# Mutating a minibinder against glutamyl-tRNA amidotransferase

The target is a bacterial glutamyl-tRNA amidotransferase, possibly a single domain of it.

Target sequence: MLKEQIIADLTAAMKARDELTLSTLRMLKAEIMKYEVSGADKVVTDEIVIDLVKKGIKQRREAAEGFEKGGNLTAKDKELAEITILEKYMPQQMGEDQVKAIVQEVVTEMNATTADFGKVMGAAMGKLKGRADGNVVSKVVKEVLT

Starting binder sequence: SPQEEIAEDLRANMEMYRRLAAAGLPPGARRNFRETVIALLRAMRRVGPSPPYEEVARELRRLDPREAEEVIREAQ

In silico complex, binder last:
Amino acid sequence: MLKEQIIADLTAAMKARDELTLSTLRMLKAEIMKYEVSGADKVVTDEIVIDLVKKGIKQRREAAEGFEKGGNLTAKDKELAEITILEKYMPQQMGEDQVKAIVQEVVTEMNATTADFGKVMGAAMGKLKGRADGNVVSKVVKEVLT
Amino acid sequence: SPQEEIAEDLRANMEMYRRLAAAGLPPGARRNFRETVIALLRAMRRVGPSPPYEEVARELRRLDPREAEEVIREAQ
């Protein structure tokens, strides 16, 4: 369970006096707690944790771009270092051959043609559950349909 | 303690917002920050004595004066 792993890594960062990791994981823990208290029946799952990690990475990429435009390269580099810490909790990415197998399955199930590109993309992205880059999936869908 | 752990989470959230504001505040960042502060203050209230509303209000006024009073009111 990712929540428990994040809490354990936070404790380890405290003991190691790893301030960058500690600060990064406290921000992620705050997002998890926000979800948990948002409703009476909110149970945080690994899928929800992954979504919060993606959100944290996106925010830091946007901040890094802003700092770069403003010429603050030290702040930019700190944002990028924190992204590396958060990427630990992202699912292992699939190789292109694995993506192709899933896309082929979708195309066969749908009897898809080139006209069905959007439907194939949507179904393939759903089956892949964020384990492949959308650009890789798009490339593979084009290859399979043509 | 549980309340002190939540206080550390709240401080981290405030620092993240300061960083986003310094970088050019992305869309939705203010709303996410506001909602997270409210949630953490409510969680603090459940596990211990009255949260440090005045300290948080002071920091919110520095970051976004229009939202400080409403955030504290909604958290209570």
């Amino acid at each position: 369970m990712l929540k428990e792993q994040i809490i354990a890594d936070l404790t380890a960062a405290m003991k190691a006096r790893d301030e960058l990791t500690l600060s990064t994981l406290r921000m992620l823990k705050a997002e998890i707690m926000k979800y948990e208290v948002s409703g009476a029946d909110k149970v945080v799952t690994d899928e929800i944790v992954i979504d919060l990690v993606k959100k944290g990475i996106k925010q830091r990429r946007e901040a890094a771009e802003g700092f770069e435009k403003g010429g603050n390269l030290t702040a930019k580099d700190k944002e990028l270092a924190e992204i590396t810490i958060l990427e630990k909790y992202m699912p292992q990415q699939m190789g292109e051959d694995q993506v192709k197998a899933i896309v082929q399955e979708v195309v066969t199930e749908m009897n898809a043609t080139t006209a069905d590109f959007g439907k194939v993309m949507g179904a393939a992205m759903g089956k892949l559950k964020g384990r492949a880059d959308g650009n890789v999936v798009s490339k593979v869908v084009k290859e399979v349909l043509t | 303690s549980p309340q002190e752990e939540i206080a550390e989470d709240l401080r981290a959230n405030m620092e993240m917002y300061r960083r986003l504001a310094a970088a050019g505040l992305p869309p939705g960042a203010r709303r996410n920050f506001r909602e997270t502060v409210i949630a953490l203050l409510r969680a603090m209230r459940r596990v211990g004595p009255s949260p440090p509303y005045e300290e948080v209000a002071r920091e919110l006024r520095r970051l976004d004066p229009r939202e400080a009073e409403e955030v504290i009111r909604e958290a209570q």

Every structure and binding outcome described here comes from computational prediction rather than measurement.

## 1. Candidate D9S/R19A

With D9S/R19A introduced, the binder's predicted affinity falls sharply. In the starting design, both residues form salt bridges from helix 1: D9 with target K29, and R19 with target E79 and E82. The candidate cannot be placed confidently on the target. Losing these charge pairs is a plausible cause, though neither mutation can be blamed alone. The starting sequence remains the working design.

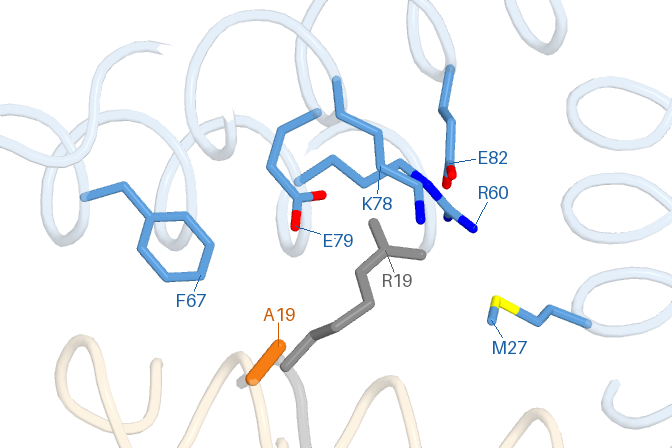
R19A is laid onto the earlier design's pose near target M27, R60, F67, K78, E79 and E82, with the old side chain gray, the new one orange and target residues blue. The close-ups each come from a single predicted structure, whose polar contacts are dashed; some don't hold up in repeat predictions, and the text doesn't count them.

## 2. Candidate R19K

For R19K, the predicted result is a loss of binding relative to the working design. Lysine keeps the positive charge, yet no reliable binding arrangement emerges. This suggests that target E79 and E82 need arginine's reach or its broad guanidinium group as well as its charge. R19 stays.

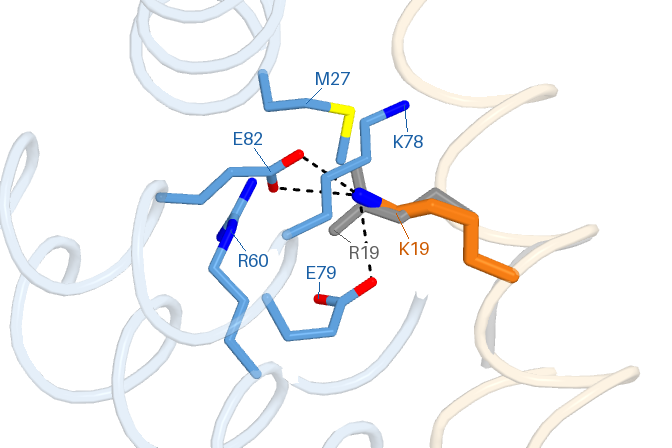
R19K is shown with target M27, R60, K78, E79 and E82.

## 3. Candidate N13T

N13T seems to help predicted binding. On helix 1, asparagine grazes target E31, whereas threonine grazes target A30. Elsewhere, binder A43 settles against target V37, while binder E8 and A39 lose their packing on target R26 and K34, respectively. These mixed changes do not clearly explain the gain. N13T enters the working design.

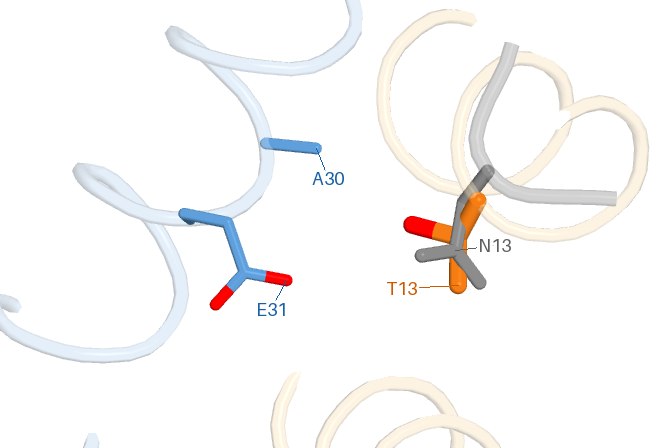
N13T is shown beside target A30 and E31.

## 4. Candidate T36E

The computed binding outlook for T36E is strongly negative. T36, on binder helix 2, rests against target K34 and hydrogen-bonds to it. Glutamate might seem a natural partner for that lysine, but the candidate has no dependable modelled position. Repulsion from nearby target E31, or the cost of partly burying a charge, may be responsible. T36E is discarded.

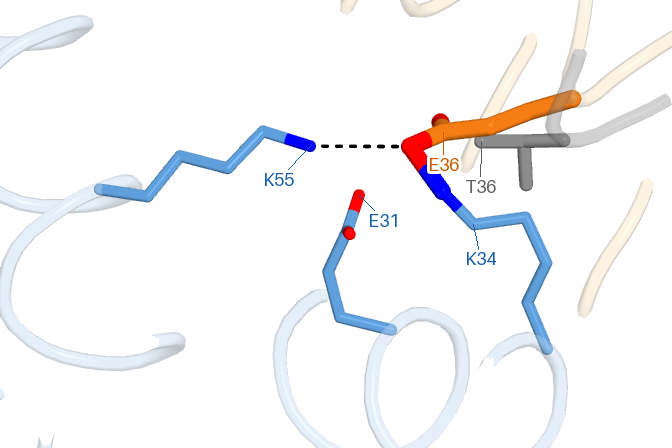
T36E is shown with target E31, K34 and K55.

## 5. Candidate D9T/L40K

Predicted affinity for D9T/L40K declines from that of the working design. Binder position 9 gives up its salt bridge to target K29 and only brushes target A30, M33 and K34. On helix 2, L40 packs against target M33, whereas lysine just reaches target V37. The loss of a charge pair and a hydrophobic contact probably outweighs new packing elsewhere. Neither mutation is kept.

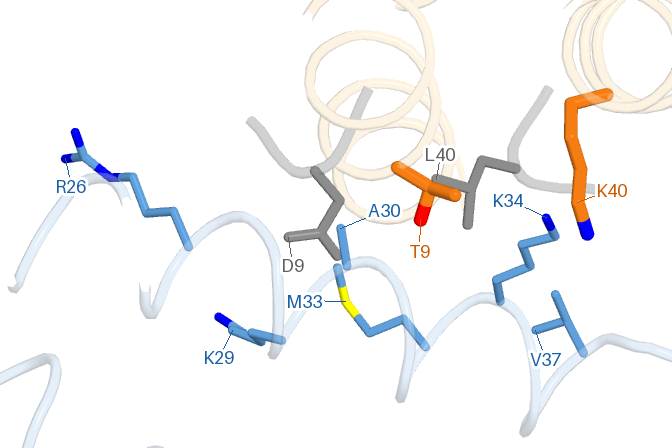
D9T/L40K is shown with target R26, K29, A30, M33, K34 and V37.

## 6. Candidate E8M

With E8M in helix 1, modelled affinity falls. Methionine packs against target R26, which glutamate hardly reaches, and binder E5 and D9 gain salt bridges to that arginine. However, binder A12 and E15 lose their packing on target M27, as does binder D9 on target A30. That lost packing may matter more than the new charge pairs. E8 is retained.

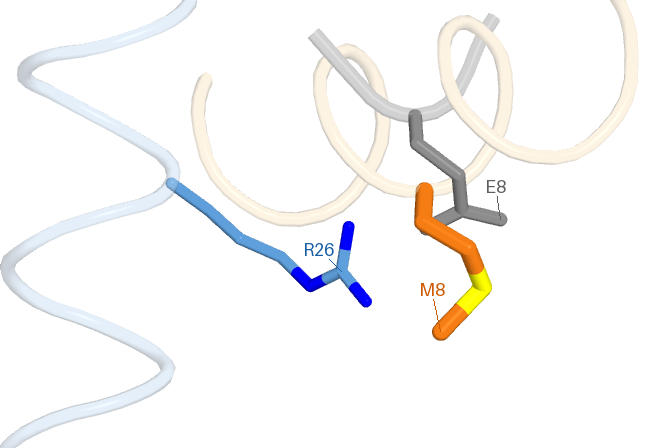
E8M is shown beside target R26.

## 7. Candidate E35R/L40M

For E35R/L40M, the prediction is a loss of binding relative to the working design. On helix 2, E35 forms a salt bridge with target K34, whereas arginine, sharing the lysine's charge, finds no lasting partner. Binder position 40 shifts its packing from target M33 to K34. Either change could account for the loss, and both are dropped.

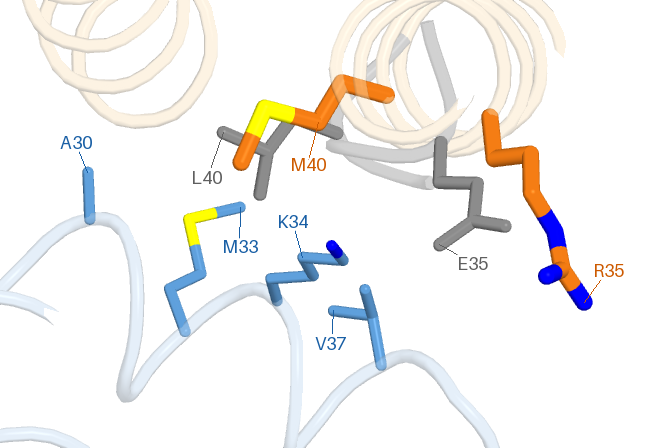
E35R/L40M is shown with target A30, M33, K34 and V37.

## 8. Candidate E5Y

E5Y seems to hurt predicted binding severely. E5, early in binder helix 1, only skims target K29, and the tyrosine variant yields no trustworthy complex. So light a contact does not explain so large an effect, although an acid may suit this basic patch better than a bulky ring. E5 stays.

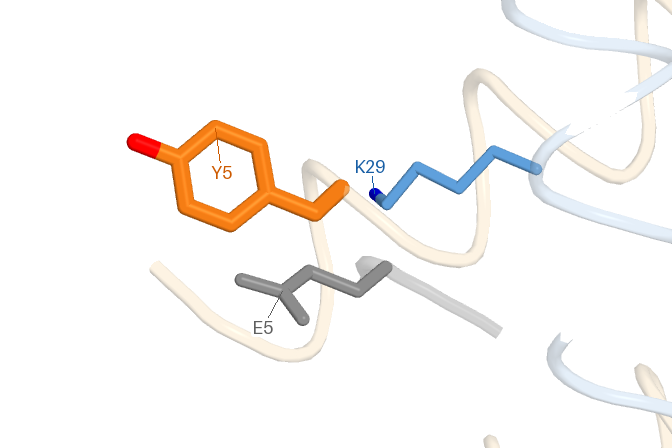
E5Y is shown beside target K29.

## 9. Candidate A12V/M16R

The computed binding outlook for A12V/M16R, both on helix 1, is positive. Valine keeps alanine's contacts with target R26 and M27 and adds target S23. Arginine preserves methionine's packing on target M27 and R60 while forming salt bridges with target E79 and E82.

Arginine's long stem apparently stands in for methionine, and its new charge pairs may offset the nearby positive charge of target R60. Binder E5 and D9 also gain salt bridges to target R26. This candidate does not separate the two mutations, and both are carried forward.

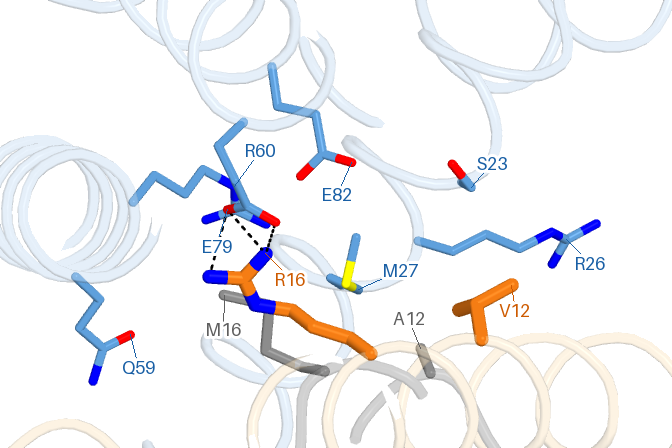
A12V/M16R is shown with target S23, R26, M27, Q59, R60, E79 and E82.

## 10. Candidate A21K

Predicted affinity for A21K improves on that of the working design. Neither residue at this helix 1 position makes sustained contact with the target. Nearby, binder R16 gains a hydrogen bond to target Q59, binder L20 packs on the same glutamine, and binder A22 meets target F67. The benefit therefore appears indirect. A21K is kept.

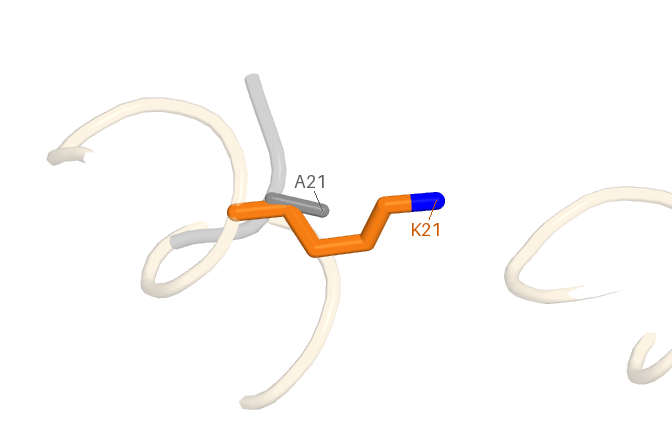
A21K is shown with no target residue close enough to draw.

## 11. Candidate P26A/T36I

With P26A/T36I introduced into helix 2, predicted affinity rises. Alanine gives up proline's contact with target E62, but neighbouring binder L25 now packs on target E62 and A63. Isoleucine replaces threonine's hydrogen bonds to target E31 and K34 with packing, presumably against their hydrocarbon stems. Binder T13 also gains contact with target M27. Either mutation could supply the benefit, and both join the working design.

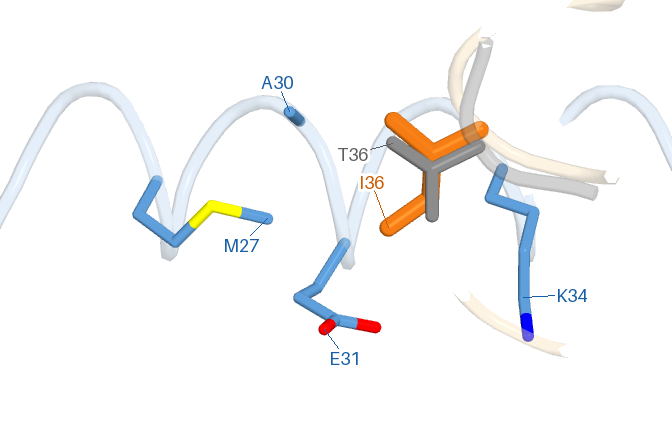
T36I is shown with target M27, A30, E31 and K34.

## 12. Candidate E67L

For E67L, predicted binding is on a par with the working design. This helix 4 position has no persistent target contact before or after. Binder R16 gains a salt bridge to target E82, and binder L25 loses its packing on target E62 and A63, with no evident net effect. E67L is not adopted.

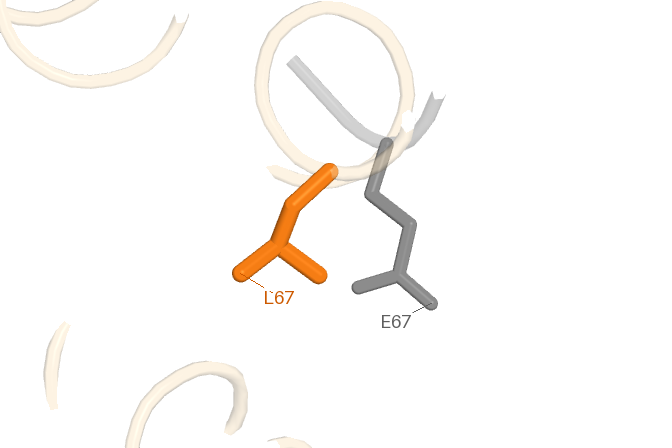
E67L is shown with no target residue within drawing range.

## 13. Candidate P2E/V12A

P2E/V12A seems not to matter for predicted binding. Position 2, at the start of helix 1, stays out of the interface. Alanine at binder position 12 keeps contact with target R26 but loses target S23 and M27. Unless P2E compensates, valine's extra packing is dispensable, pointing to M16R as the likelier source of the gain in candidate 9. The working design is unchanged.

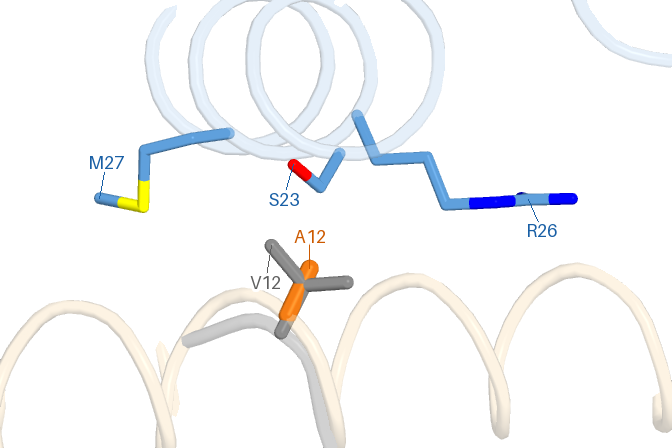
V12A is shown with target S23, R26 and M27.

## 14. Candidate I38V

The modelled binding outlook for I38V is neutral. Neither side chain at this helix 2 position engages the target steadily, which may be why removing one carbon is tolerated. Binder R16 and L25 change contacts just as they do with E67L. I38 stays.

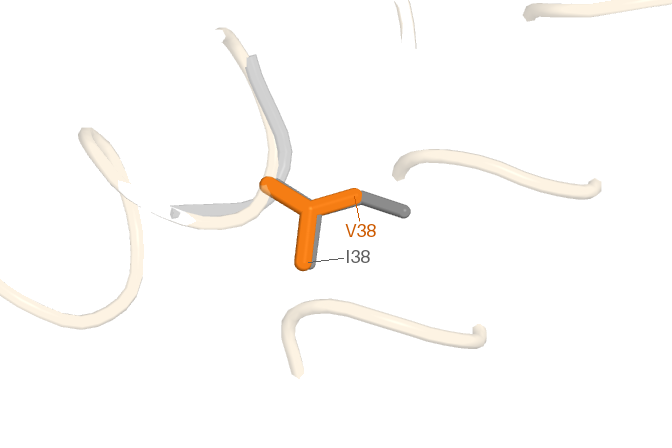
I38V is shown with no target residue near enough to include.

## 15. Candidate A22E/R62E

Predicted affinity for A22E/R62E shows no real departure from the working design. Glutamate at position 22 of helix 1 packs against target F67 as alanine does, suggesting some freedom of side chain there. Binder position 62, on helix 3, has no stable target partner in either form. Neither mutation is carried forward.

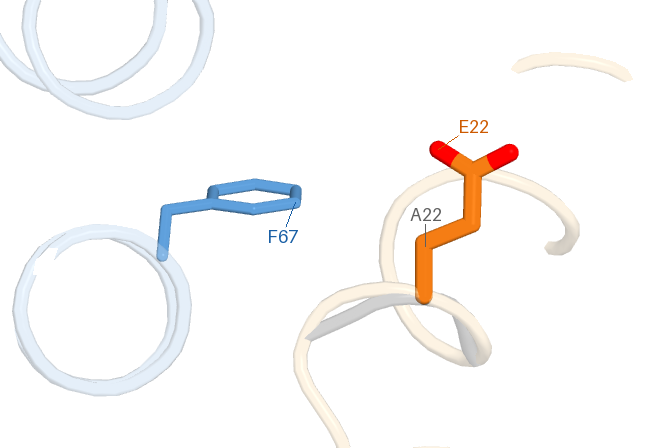
A22E is shown beside target F67.

## 16. Candidate R16A

With R16A introduced, expected affinity falls. Arginine packs on target M27 and R60, hydrogen-bonds to target Q59 and pairs with target E79, whereas alanine scarcely reaches M27. Binder R19 and L25 also lose packing. The result supports a role for a long side chain that combines nonpolar and polar contacts. R16 is retained.

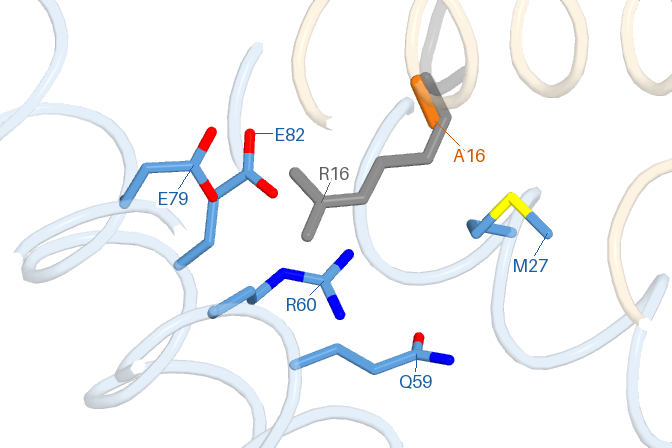
R16A is shown with target M27, Q59, R60, E79 and E82.

## 17. Candidate I36Y

For I36Y, the predicted result is weaker binding than the working design. Tyrosine keeps isoleucine's packing on target E31 and K34 and extends to target M27. However, binder T13 loses its packing on M27, binder N32 its hydrogen bond to E31, and binder A39 its packing on target M33. The larger ring probably displaces neighbouring contacts. I36 stays.

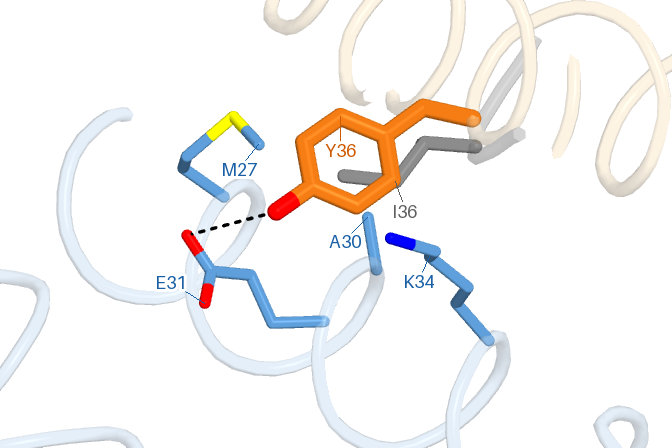
I36Y is shown with target M27, A30, E31 and K34.

## The final design and the target's preferences

The best design overall is candidate 11, which carries A12V/N13T/M16R/A21K/P26A/T36I. It is predicted to bind far better than the starting design, and its interface is modelled with confidence.

Final binder sequence: SPQEEIAEDLRVTMERYRRLKAAGLAPGARRNFREIVIALLRAMRRVGPSPPYEEVARELRRLDPREAEEVIREAQ

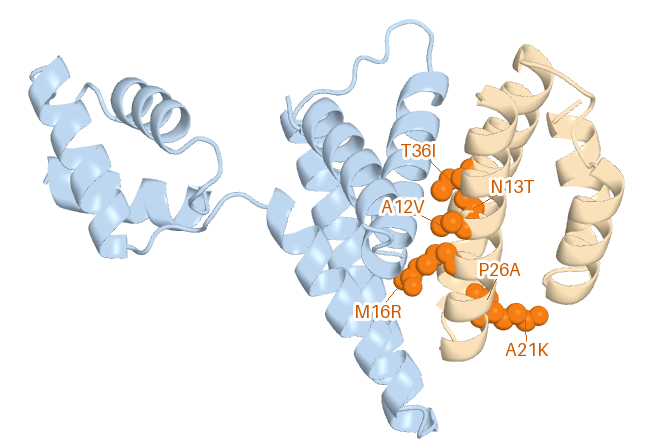
The final complex shows the target in pale blue and the binder in pale orange, with side chains that differ from the start as orange spheres.

On helix 1, the predictions favor charges that complement two target patches. Acidic binder residues at 5 and 9 pair with target R26, and D9 also with target K29. Arginines at 16 and 19 reach target E79, and R19 also E82, while R16 covers target M27. Farther along, binder L20, A22, A23 and L25 pack across target Q59, E62, A63 and F67. Threonine at 13 and lysine at 21 are also favored, for less clear reasons.

On helix 2, the predictions favor a medium-sized, uncharged residue at 36, with isoleucine alongside P26A the best combination tried. Binder N32 and E35 supply polar contacts around target K34, and binder A39 and L40 supply nonpolar packing on target M33, although none of these four is tested alone.

The predictions argue against lysine at 19, alanine at 16, tyrosine at 5, methionine at 8, and glutamate or tyrosine at 36. Paired mutations that remove binder D9, E35 or L40 also fare poorly. Changes tried at binder positions 2, 38, 62 and 67 offer no predicted gain, and any new contact must be weighed against the packing it displaces.